The binder covers a largely helical surface of a bacterial polymerase nucleotidyl transferase domain-containing protein. Two phenylalanines, a tyrosine and a methionine form a hydrophobic patch there, with charged residues along one edge and, to the other side, small side chains leading to a basic stretch. The binder is a 70-residue minibinder whose two helices are joined by an acidic loop.

Target sequence: MKHFREEYKVKRLGIFGSVARNESTGESDLDLLVEFEEGEATFDHYMDLKFYIEDNLEIKVDLVTKAALRKEYRDQVLEETIYVG

Starting binder: DELKRKLKELKRIGIIANKYFKKLEELAEDDDDDDDDDEDEREFLAQILTAYFKKYERLYKEVKEELARQ

In silico complex, binder last:
């Protein structure tokens, strides 16, 4: 957990979607919401974080920033997100 | 040779995608901006980024496979 914050400048990382609601069917992707430190939201940090998590957990990850969320989903996702760390 | 070309392509894709990524982040940080035109721009940028994410991921996996063979 600390590795993400130092290596990729992650401010917060959270779980949302079916896993957060305990509705996962076993083959579901892991939906993660990431917030980077100010000015550190870069494509390199995003992709490196995604690959790091997928390699360590050996599951497919759908990594999303708040900026990429559709306006209509944003409140729902933020309400259900379980932040780690 | 081919590995070097693919690594160069990954870097190029990353540079281009990063420009759109930062634009999307800037739109999300504008607190005064609630109108529909900004939402349309956000959707457009998100679609472009999705295409670049897919390209990058596909090429990254090809590079990993080539490294594993060597």
């Amino acid at each position: 957990m600390k590795h993400f914050r130092e290596e990729y400048k992650v401010k917060r990382l959270g779980i949302f979607g079916s896993v957060a609601r305990n509705e996962s069917t076993g083959e579901s992707d892991l939906d993660l919401l990431v917030e980077f430190e100010e000015g550190e939201a870069t494509f390199d940090h995003y992709m490196d974080l995604k690959f790091y998590i997928e390699d360590n957990l050996e599951i497919k990850v759908d990594l999303v920033t708040k900026a990429a969320l559709r306006k209509e989903y944003r409140d729902q996702v933020l309400e259900e997100t379980i932040y780690v760390g | 040779d081919e590995l070097k070309r693919k690594l160069k392509e990954l870097k190029r894709i990353g540079i281009i995608a990063n420009k759109y990524f930062k634009k999307l982040e800037e739109l999300a940080e504008d607190d005064d901006d609630d109108d529909d035109d900004d939402e349309d721009e956000r959707e457009f940028l998100a679609q472009i980024l999705t295409a670049y994410f897919k390209k990058y991921e596909r090429l990254y996996k090809e590079v990993k496979e080539e490294l594993a063979r060597q």

At the outset, the binder's first helix lays Ala17, Asn18 and Phe21 against target Phe43, while its second helix covers the patch formed by target Phe43, Tyr46, Met47 and Phe51. Each trial mutates the best design so far, called the parent sequence, and is compared with it. All structures and changes in binding described here are predictions, not measurements.

## Trial 1: Position 56

The mutation is tyrosine 56 to methionine, in the binder's second helix, where the tyrosine rests against target Phe43, Met47 and Phe51. The variant ranks lower than the parent sequence and is dropped. The model cannot place it reliably on the target, so there are no new contacts to inspect. A flexible chain may be a poor substitute for a broad ring spanning the patch.

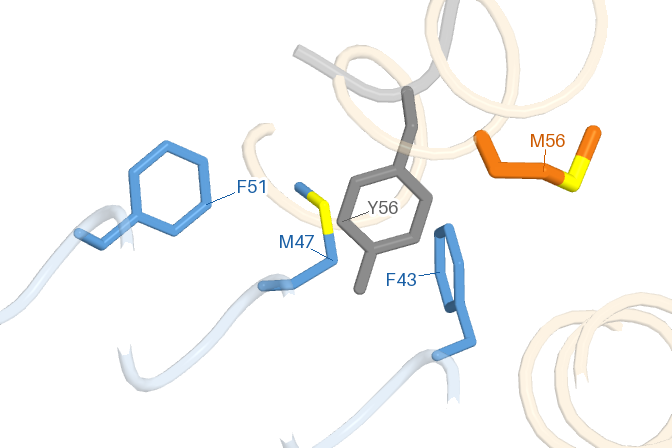
Tyrosine 56 to methionine, with the old side chain in gray, the new one in orange, and target Phe43, Met47 and Phe51 in blue. Only one of the repeated predictions is pictured each time, with dashes for its possible hydrogen bonds; only those that persist from model to model count as bonds in the text.

## Trial 2: Positions 39 and 64

Two second-helix mutations come together: glutamate 39 to aspartate and lysine 64 to glutamate. Glu39 touches target Lys71 and hydrogen-bonds to its backbone, while Lys64 forms a salt bridge with target Asp55. The pair underperforms in silico, gives no dependable complex and is set aside. Shorter reach at 39 or charge repulsion at 64 could be responsible, but the two cannot be separated.

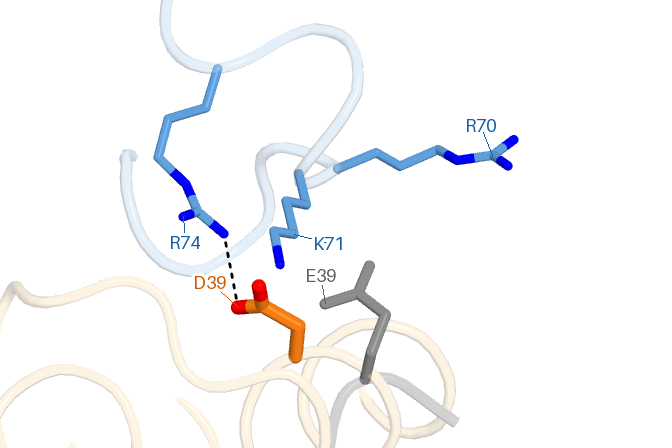
Glutamate 39 to aspartate, with target Arg70, Lys71 and Arg74.

## Trial 3: Position 17

Alanine 17 to phenylalanine enlarges a first-helix residue that sits against target Phe43. By the model, this variant is less likely to bind, so alanine stays. No convincing bound arrangement emerges, possibly because there is too little room for another ring beside Phe43.

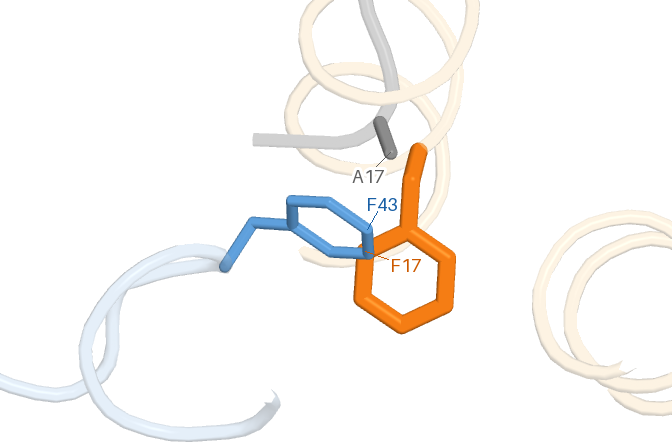
Alanine 17 to phenylalanine, beside target Phe43.

## Trial 4: Position 60

In the second helix, tyrosine 60 to histidine changes a ring that leans on target Phe51. The variant ranks higher and becomes the parent sequence. His60 keeps the Phe51 contact. Elsewhere, binder Glu25 meets target Thr65, and binder Glu29 is no longer close to the like-charged target Glu38. The smaller, more polar ring may suit the edge of the patch and let the binder settle differently.

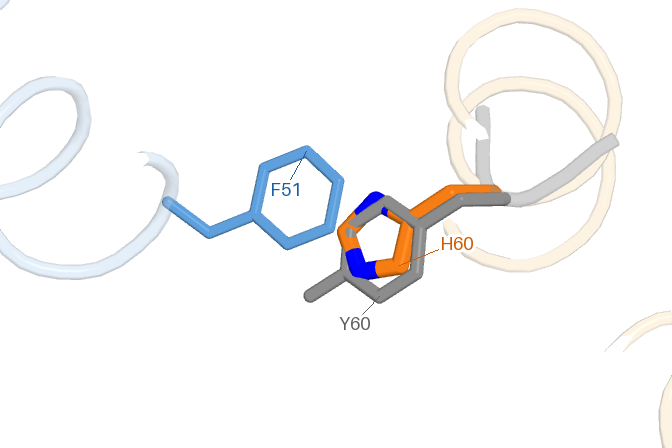
Tyrosine 60 to histidine, beside target Phe51.

## Trial 5: Positions 53 and 57

This trial combines phenylalanine 53 to leucine with glutamate 57 to aspartate, both in the second helix. Phe53 contacts target Phe43, Tyr46 and Met47. Glu57 lies along target Lys50 and Phe51, salt-bridging the lysine, with target Glu54 nearby. The combination ranks below the parent sequence and is not kept.

Leu53 misses Met47, and Asp57 retains the salt bridge but gives up its packing. Binder Phe21 also trades target Phe43 for Thr65. Thinner coverage of the hydrophobic patch is a plausible cause, though neither mutation can be blamed alone.

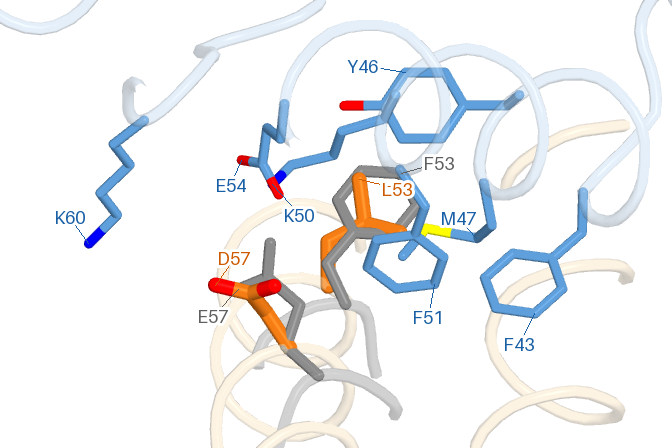
Phenylalanine 53 to leucine and glutamate 57 to aspartate, among target residues including Phe43, Tyr46, Met47, Lys50, Phe51 and Glu54.

## Trial 6: Position 53

Phenylalanine 53 to isoleucine replaces the ring facing target Phe43, Tyr46 and Met47. This variant outperforms the parent sequence by a wide margin in silico and takes its place.

Ile53 keeps the same partners while the surrounding interface shifts. Binder Phe21 gains target Thr65, and binder Arg42 reaches target Leu69, though it also nears the like-charged Arg70. Binder Leu24 draws away from target Ala67 and Ala68, and binder Glu25 loses a hydrogen bond to Thr65. Isoleucine, compact and branched close to the backbone, may fill this site in a way that seats both helices better.

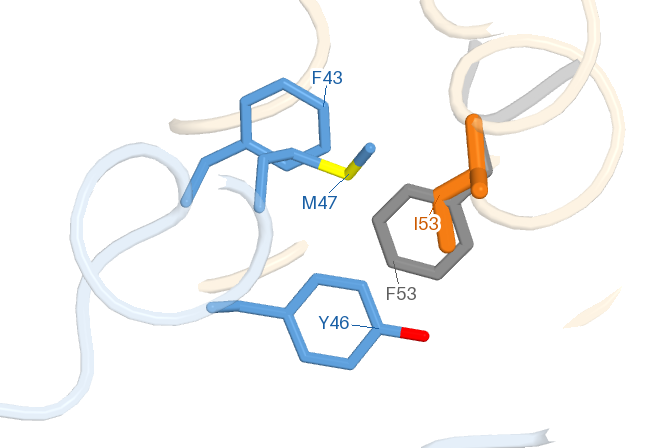
Phenylalanine 53 to isoleucine, with target Phe43, Tyr46 and Met47.

## Trial 7: Position 34

Aspartate 34 to glutamine removes a charge from the binder's loop, at a residue that only grazes target Lys71. The ranking is essentially unchanged, and the parent sequence stands. Gln34 makes equally marginal contact, which suggests that neither side chain contributes much to the interface.

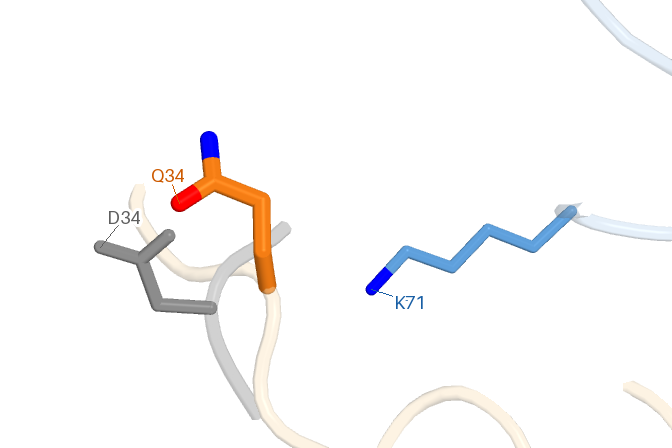
Aspartate 34 to glutamine, near target Lys71.

## Trial 8: Position 56

Tyrosine 56 to leucine puts a branched aliphatic group where the ring meets target Phe43, Met47 and Phe51. The model finds this variant much less likely to bind, and it is discarded. Leu56 reaches Phe43 and Met47 but not Phe51. Backbone hydrogen bonds to target Ala41 and Ala68, from binder Lys22 and Arg42 respectively, also disappear. Together with the methionine result, this suggests that the site needs the reach and flat shape of tyrosine as well as a hydrophobic surface.

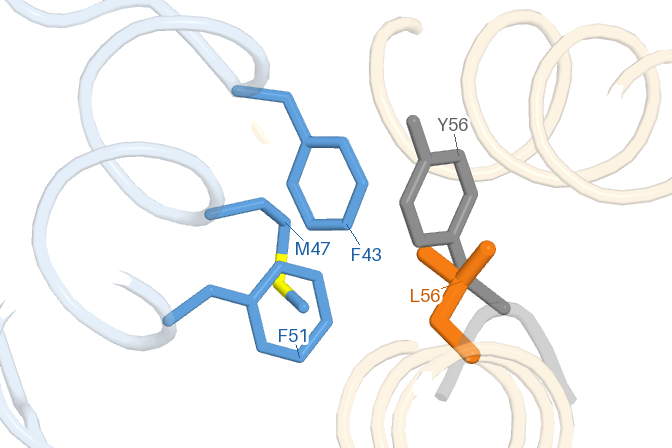
Tyrosine 56 to leucine, with target Phe43, Met47 and Phe51.

## Trial 9: Position 17

Alanine 17 to glycine deletes the methyl group that touches target Phe43. The variant ranks far lower, so the parent sequence is retained. With no reliable complex predicted, contacts cannot explain the drop. In this sequence, the lost packing or glycine's weak preference for helices may be enough to unsettle the interface.

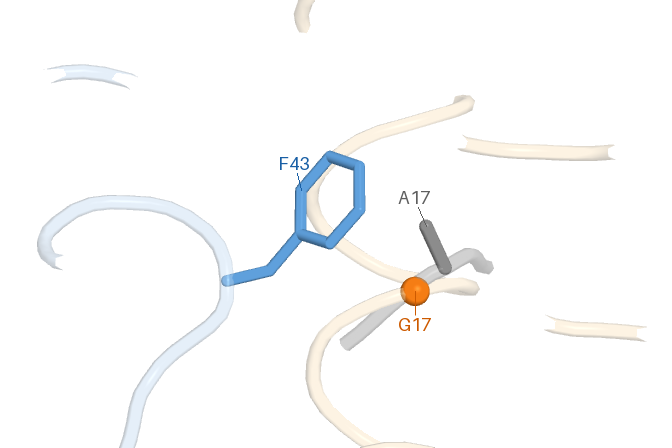
Alanine 17 to glycine, beside target Phe43.

## Trial 10: Position 57

Glutamate 57 to alanine trims a side chain that touches target Phe51 and pairs with Lys50, close to the negative Glu54. By the model, binding is about as likely as before, and glutamate stays. Ala57 contacts only Phe51. Losing the salt bridge may be offset by relief from repulsion, or both effects may simply be small.

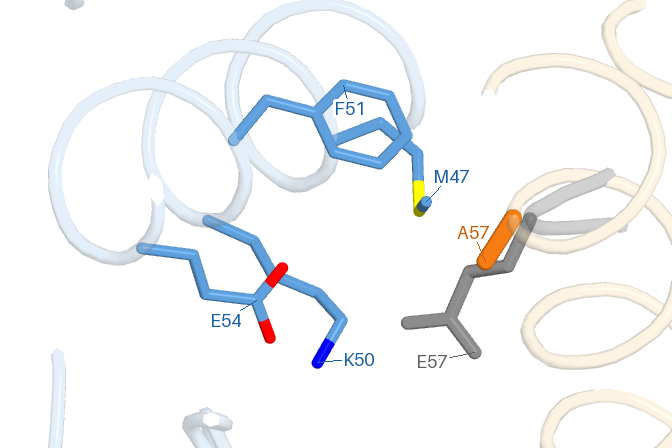
Glutamate 57 to alanine, with target Met47, Lys50, Phe51 and Glu54.

## Trial 11: Position 21

Phenylalanine 21 to tyrosine adds a hydroxyl to a first-helix ring surrounded by target Ala41, Thr42, Phe43, Tyr46 and Thr65. In silico, the variant underperforms severely and is dropped. Tyr21 has the same neighbours, while binder Arg42 loses target Leu69 and binder Leu24 returns to target Ala67 and Ala68. These shifts do not clearly account for so large an effect. The hydroxyl may crowd the pocket or be buried without a good hydrogen-bond partner.

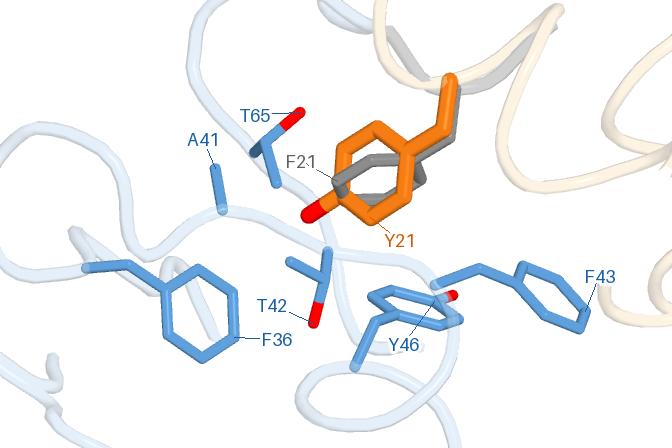
Phenylalanine 21 to tyrosine, among target Phe36, Ala41, Thr42, Phe43, Tyr46 and Thr65.

## Trial 12: Position 36

Aspartate 36 to arginine reverses a charge at the start of the second helix, where the binder makes no lasting contact with the target. The variant ranks about level with the parent sequence and is not adopted. Arg36 finds no stable partner either, which probably explains the tolerance.

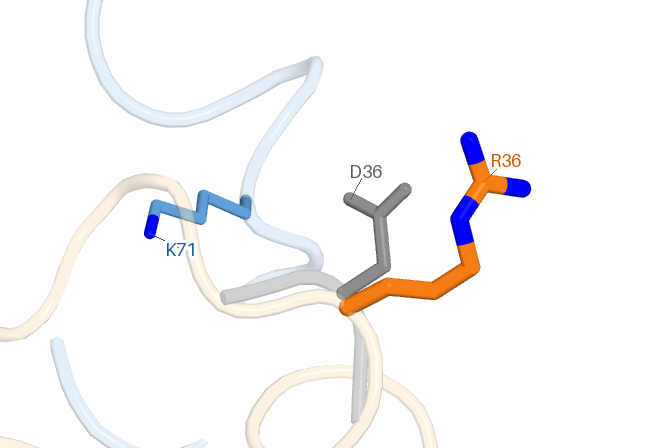
Aspartate 36 to arginine, with target Lys71.

## Trial 13: Positions 24 and 57

Leucine 24 to valine, in the first helix, is paired with glutamate 57 to valine, in the second. Leu24 just brushes target Ala67, while Glu57 lies against target Phe51 and salt-bridges Lys50. The double mutant is less likely to bind, by the model, and is set aside.

Val24 settles against Ala67, and Val57 keeps only Phe51. Binder Arg42 moves its hydrogen bond from the backbone of target Ala68 to that of Ala67 and leaves Leu69. That rearrangement, or valine's modest helix propensity, could explain the result, but the trial isolates neither mutation.

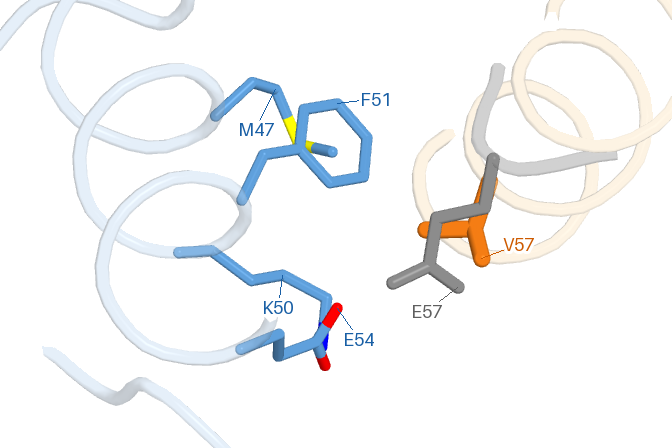
Glutamate 57 to valine, with target Met47, Lys50, Phe51 and Glu54.

## Trial 14: Positions 34 and 67

Aspartate 34 to glycine, in the loop, accompanies leucine 67 to glutamate, near the end of the second helix. Asp34 skims target Lys71, and binder Leu67 has no persistent target contact. The pair ranks higher, and both mutations enter the parent sequence.

Neither new residue adds a contact, and the salt bridge from binder Lys64 to target Asp55 is lost, so the contacts do not explain the gain. A more flexible loop or a more polar helix surface might benefit the binder itself.

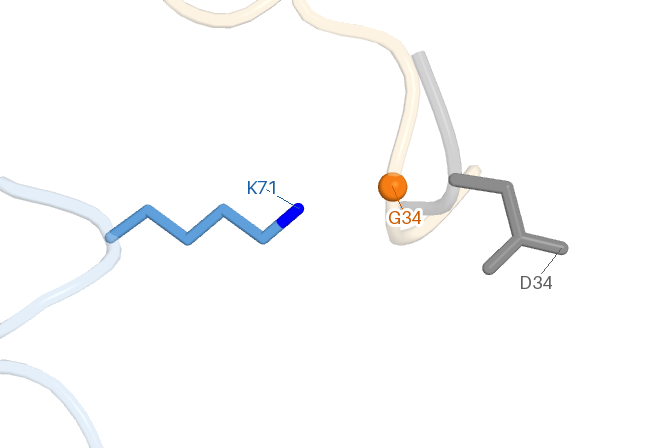
Aspartate 34 to glycine, near target Lys71.

## Trial 15: Position 17

Alanine 17 to glycine again removes the methyl group against target Phe43, now in a parent sequence carrying Gly34 and Glu67. This time the ranking hardly moves, and alanine is retained. Gly17 only grazes Phe43, and binder Lys22 loses its contact with target Thr42. The contrast with trial 9 suggests that the cost of glycine depends on the rest of the sequence, or that the prediction here is unsteady.

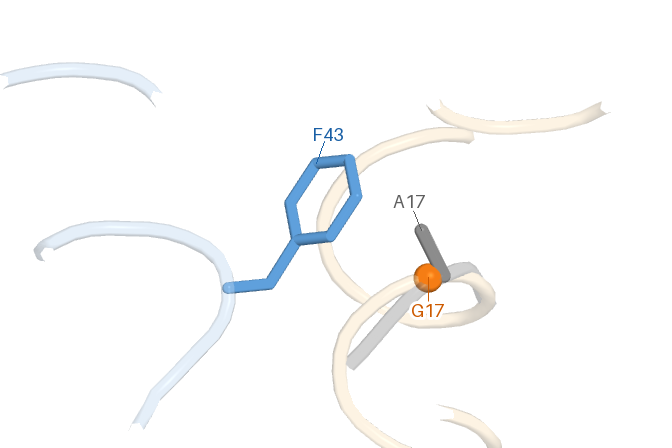
Alanine 17 to glycine, next to target Phe43.

## Trial 16: Position 64

Lysine 64 to arginine keeps a positive charge at a second-helix position that now has no consistent target partner. The variant performs much like the parent sequence in silico and is not carried forward. Arg64 restores the salt bridge with target Asp55, while binder Lys22 slips off target Thr42. An ion pair at the rim probably adds little, since water competes for both charges.

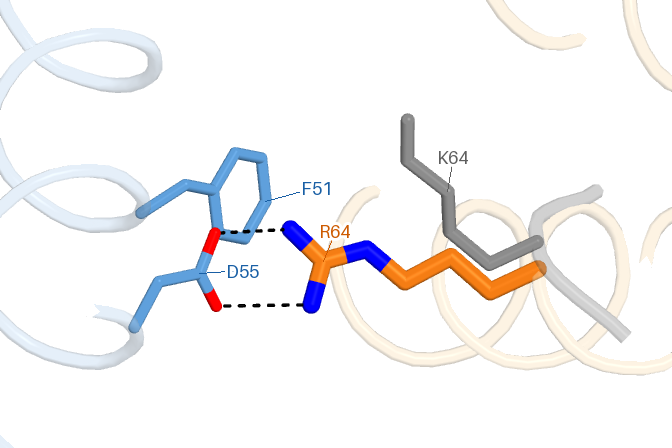
Lysine 64 to arginine, with target Phe51 and Asp55.

## Trial 17: Position 18

Asparagine 18 to glutamine lengthens a first-helix side chain that touches target Phe43 and hydrogen-bonds to its backbone. The model rates the variant less likely to bind, and asparagine stays. Gln18 preserves both interactions, but binder Lys22 loses its hydrogen bond to the target Ala41 backbone and its contact with Thr42. Accommodating the extra methylene may disturb the fit one helical turn away.

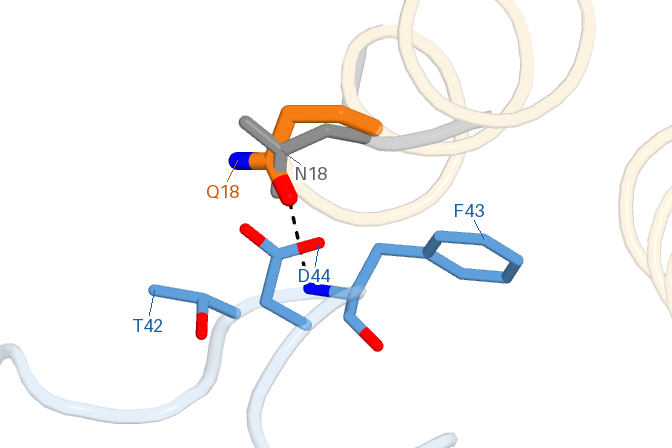
Asparagine 18 to glutamine, with target Thr42, Phe43 and Asp44.

## Trial 18: Position 35

Aspartate 35 to serine neutralizes a loop residue with no sustained target contact. Its rank is about the same, leaving the parent sequence in place. Ser35 lightly brushes target Lys71, and binder Glu39 comes near the like-charged target Glu72. The position appears too peripheral for this swap to matter.

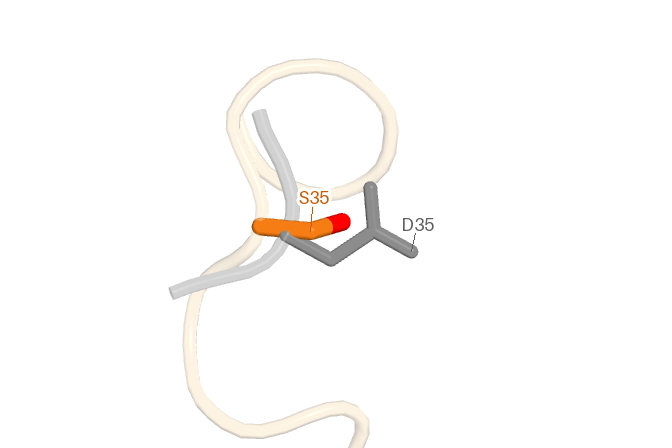
Aspartate 35 to serine, with no target residue close enough to be drawn.

## The final design

The best design comes from trial 14 and ranks far higher than the start, with a confidently predicted interface. It carries aspartate 34 to glycine, phenylalanine 53 to isoleucine, tyrosine 60 to histidine and leucine 67 to glutamate.

Final binder: DELKRKLKELKRIGIIANKYFKKLEELAEDDDDGDDDDEDEREFLAQILTAYIKKYERLHKEVKEEEARQ

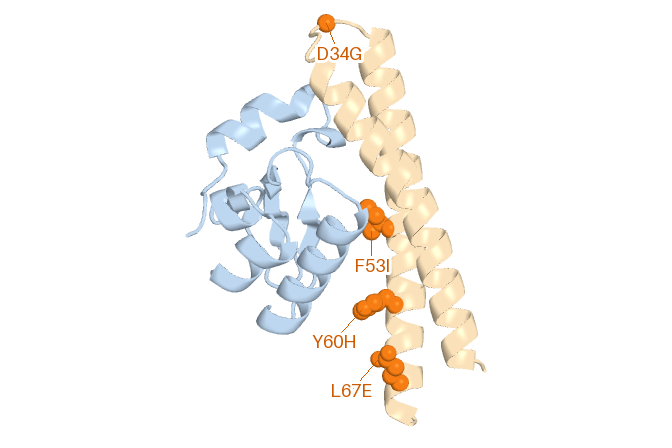
The final complex, with the target in pale blue, the binder in pale orange and the side chains that differ from the start as orange spheres.

## What this target wants

The predictions favor closely fitted coverage of target Phe43, Tyr46, Met47 and Phe51. On the binder's second helix, that means compact isoleucine at 53, a broad tyrosine ring at 56 and histidine over tyrosine at 60. On the first helix, they favor phenylalanine at 21, the short amide of asparagine at 18 and a small residue at 17, where alanine is safer than glycine.

Around this core, binder Lys22 hydrogen-bonds to the target backbone at Ala41, Arg42 at Ala68 and Leu69, and Glu39 at Lys71. None is mutated alone, but several lower-ranking variants lose Lys22 or Arg42 contacts, so these seem worth preserving. The single changes to charge at binder positions 34 to 36, and to the salt bridges at 57 and 64, make little predicted difference.

The predictions argue against a bulky ring at binder position 17, a longer amide at 18, a hydroxyl on the ring at 21, and methionine or leucine at 56. Near the hydrophobic patch, they favor exact side-chain shape over general chemical similarity.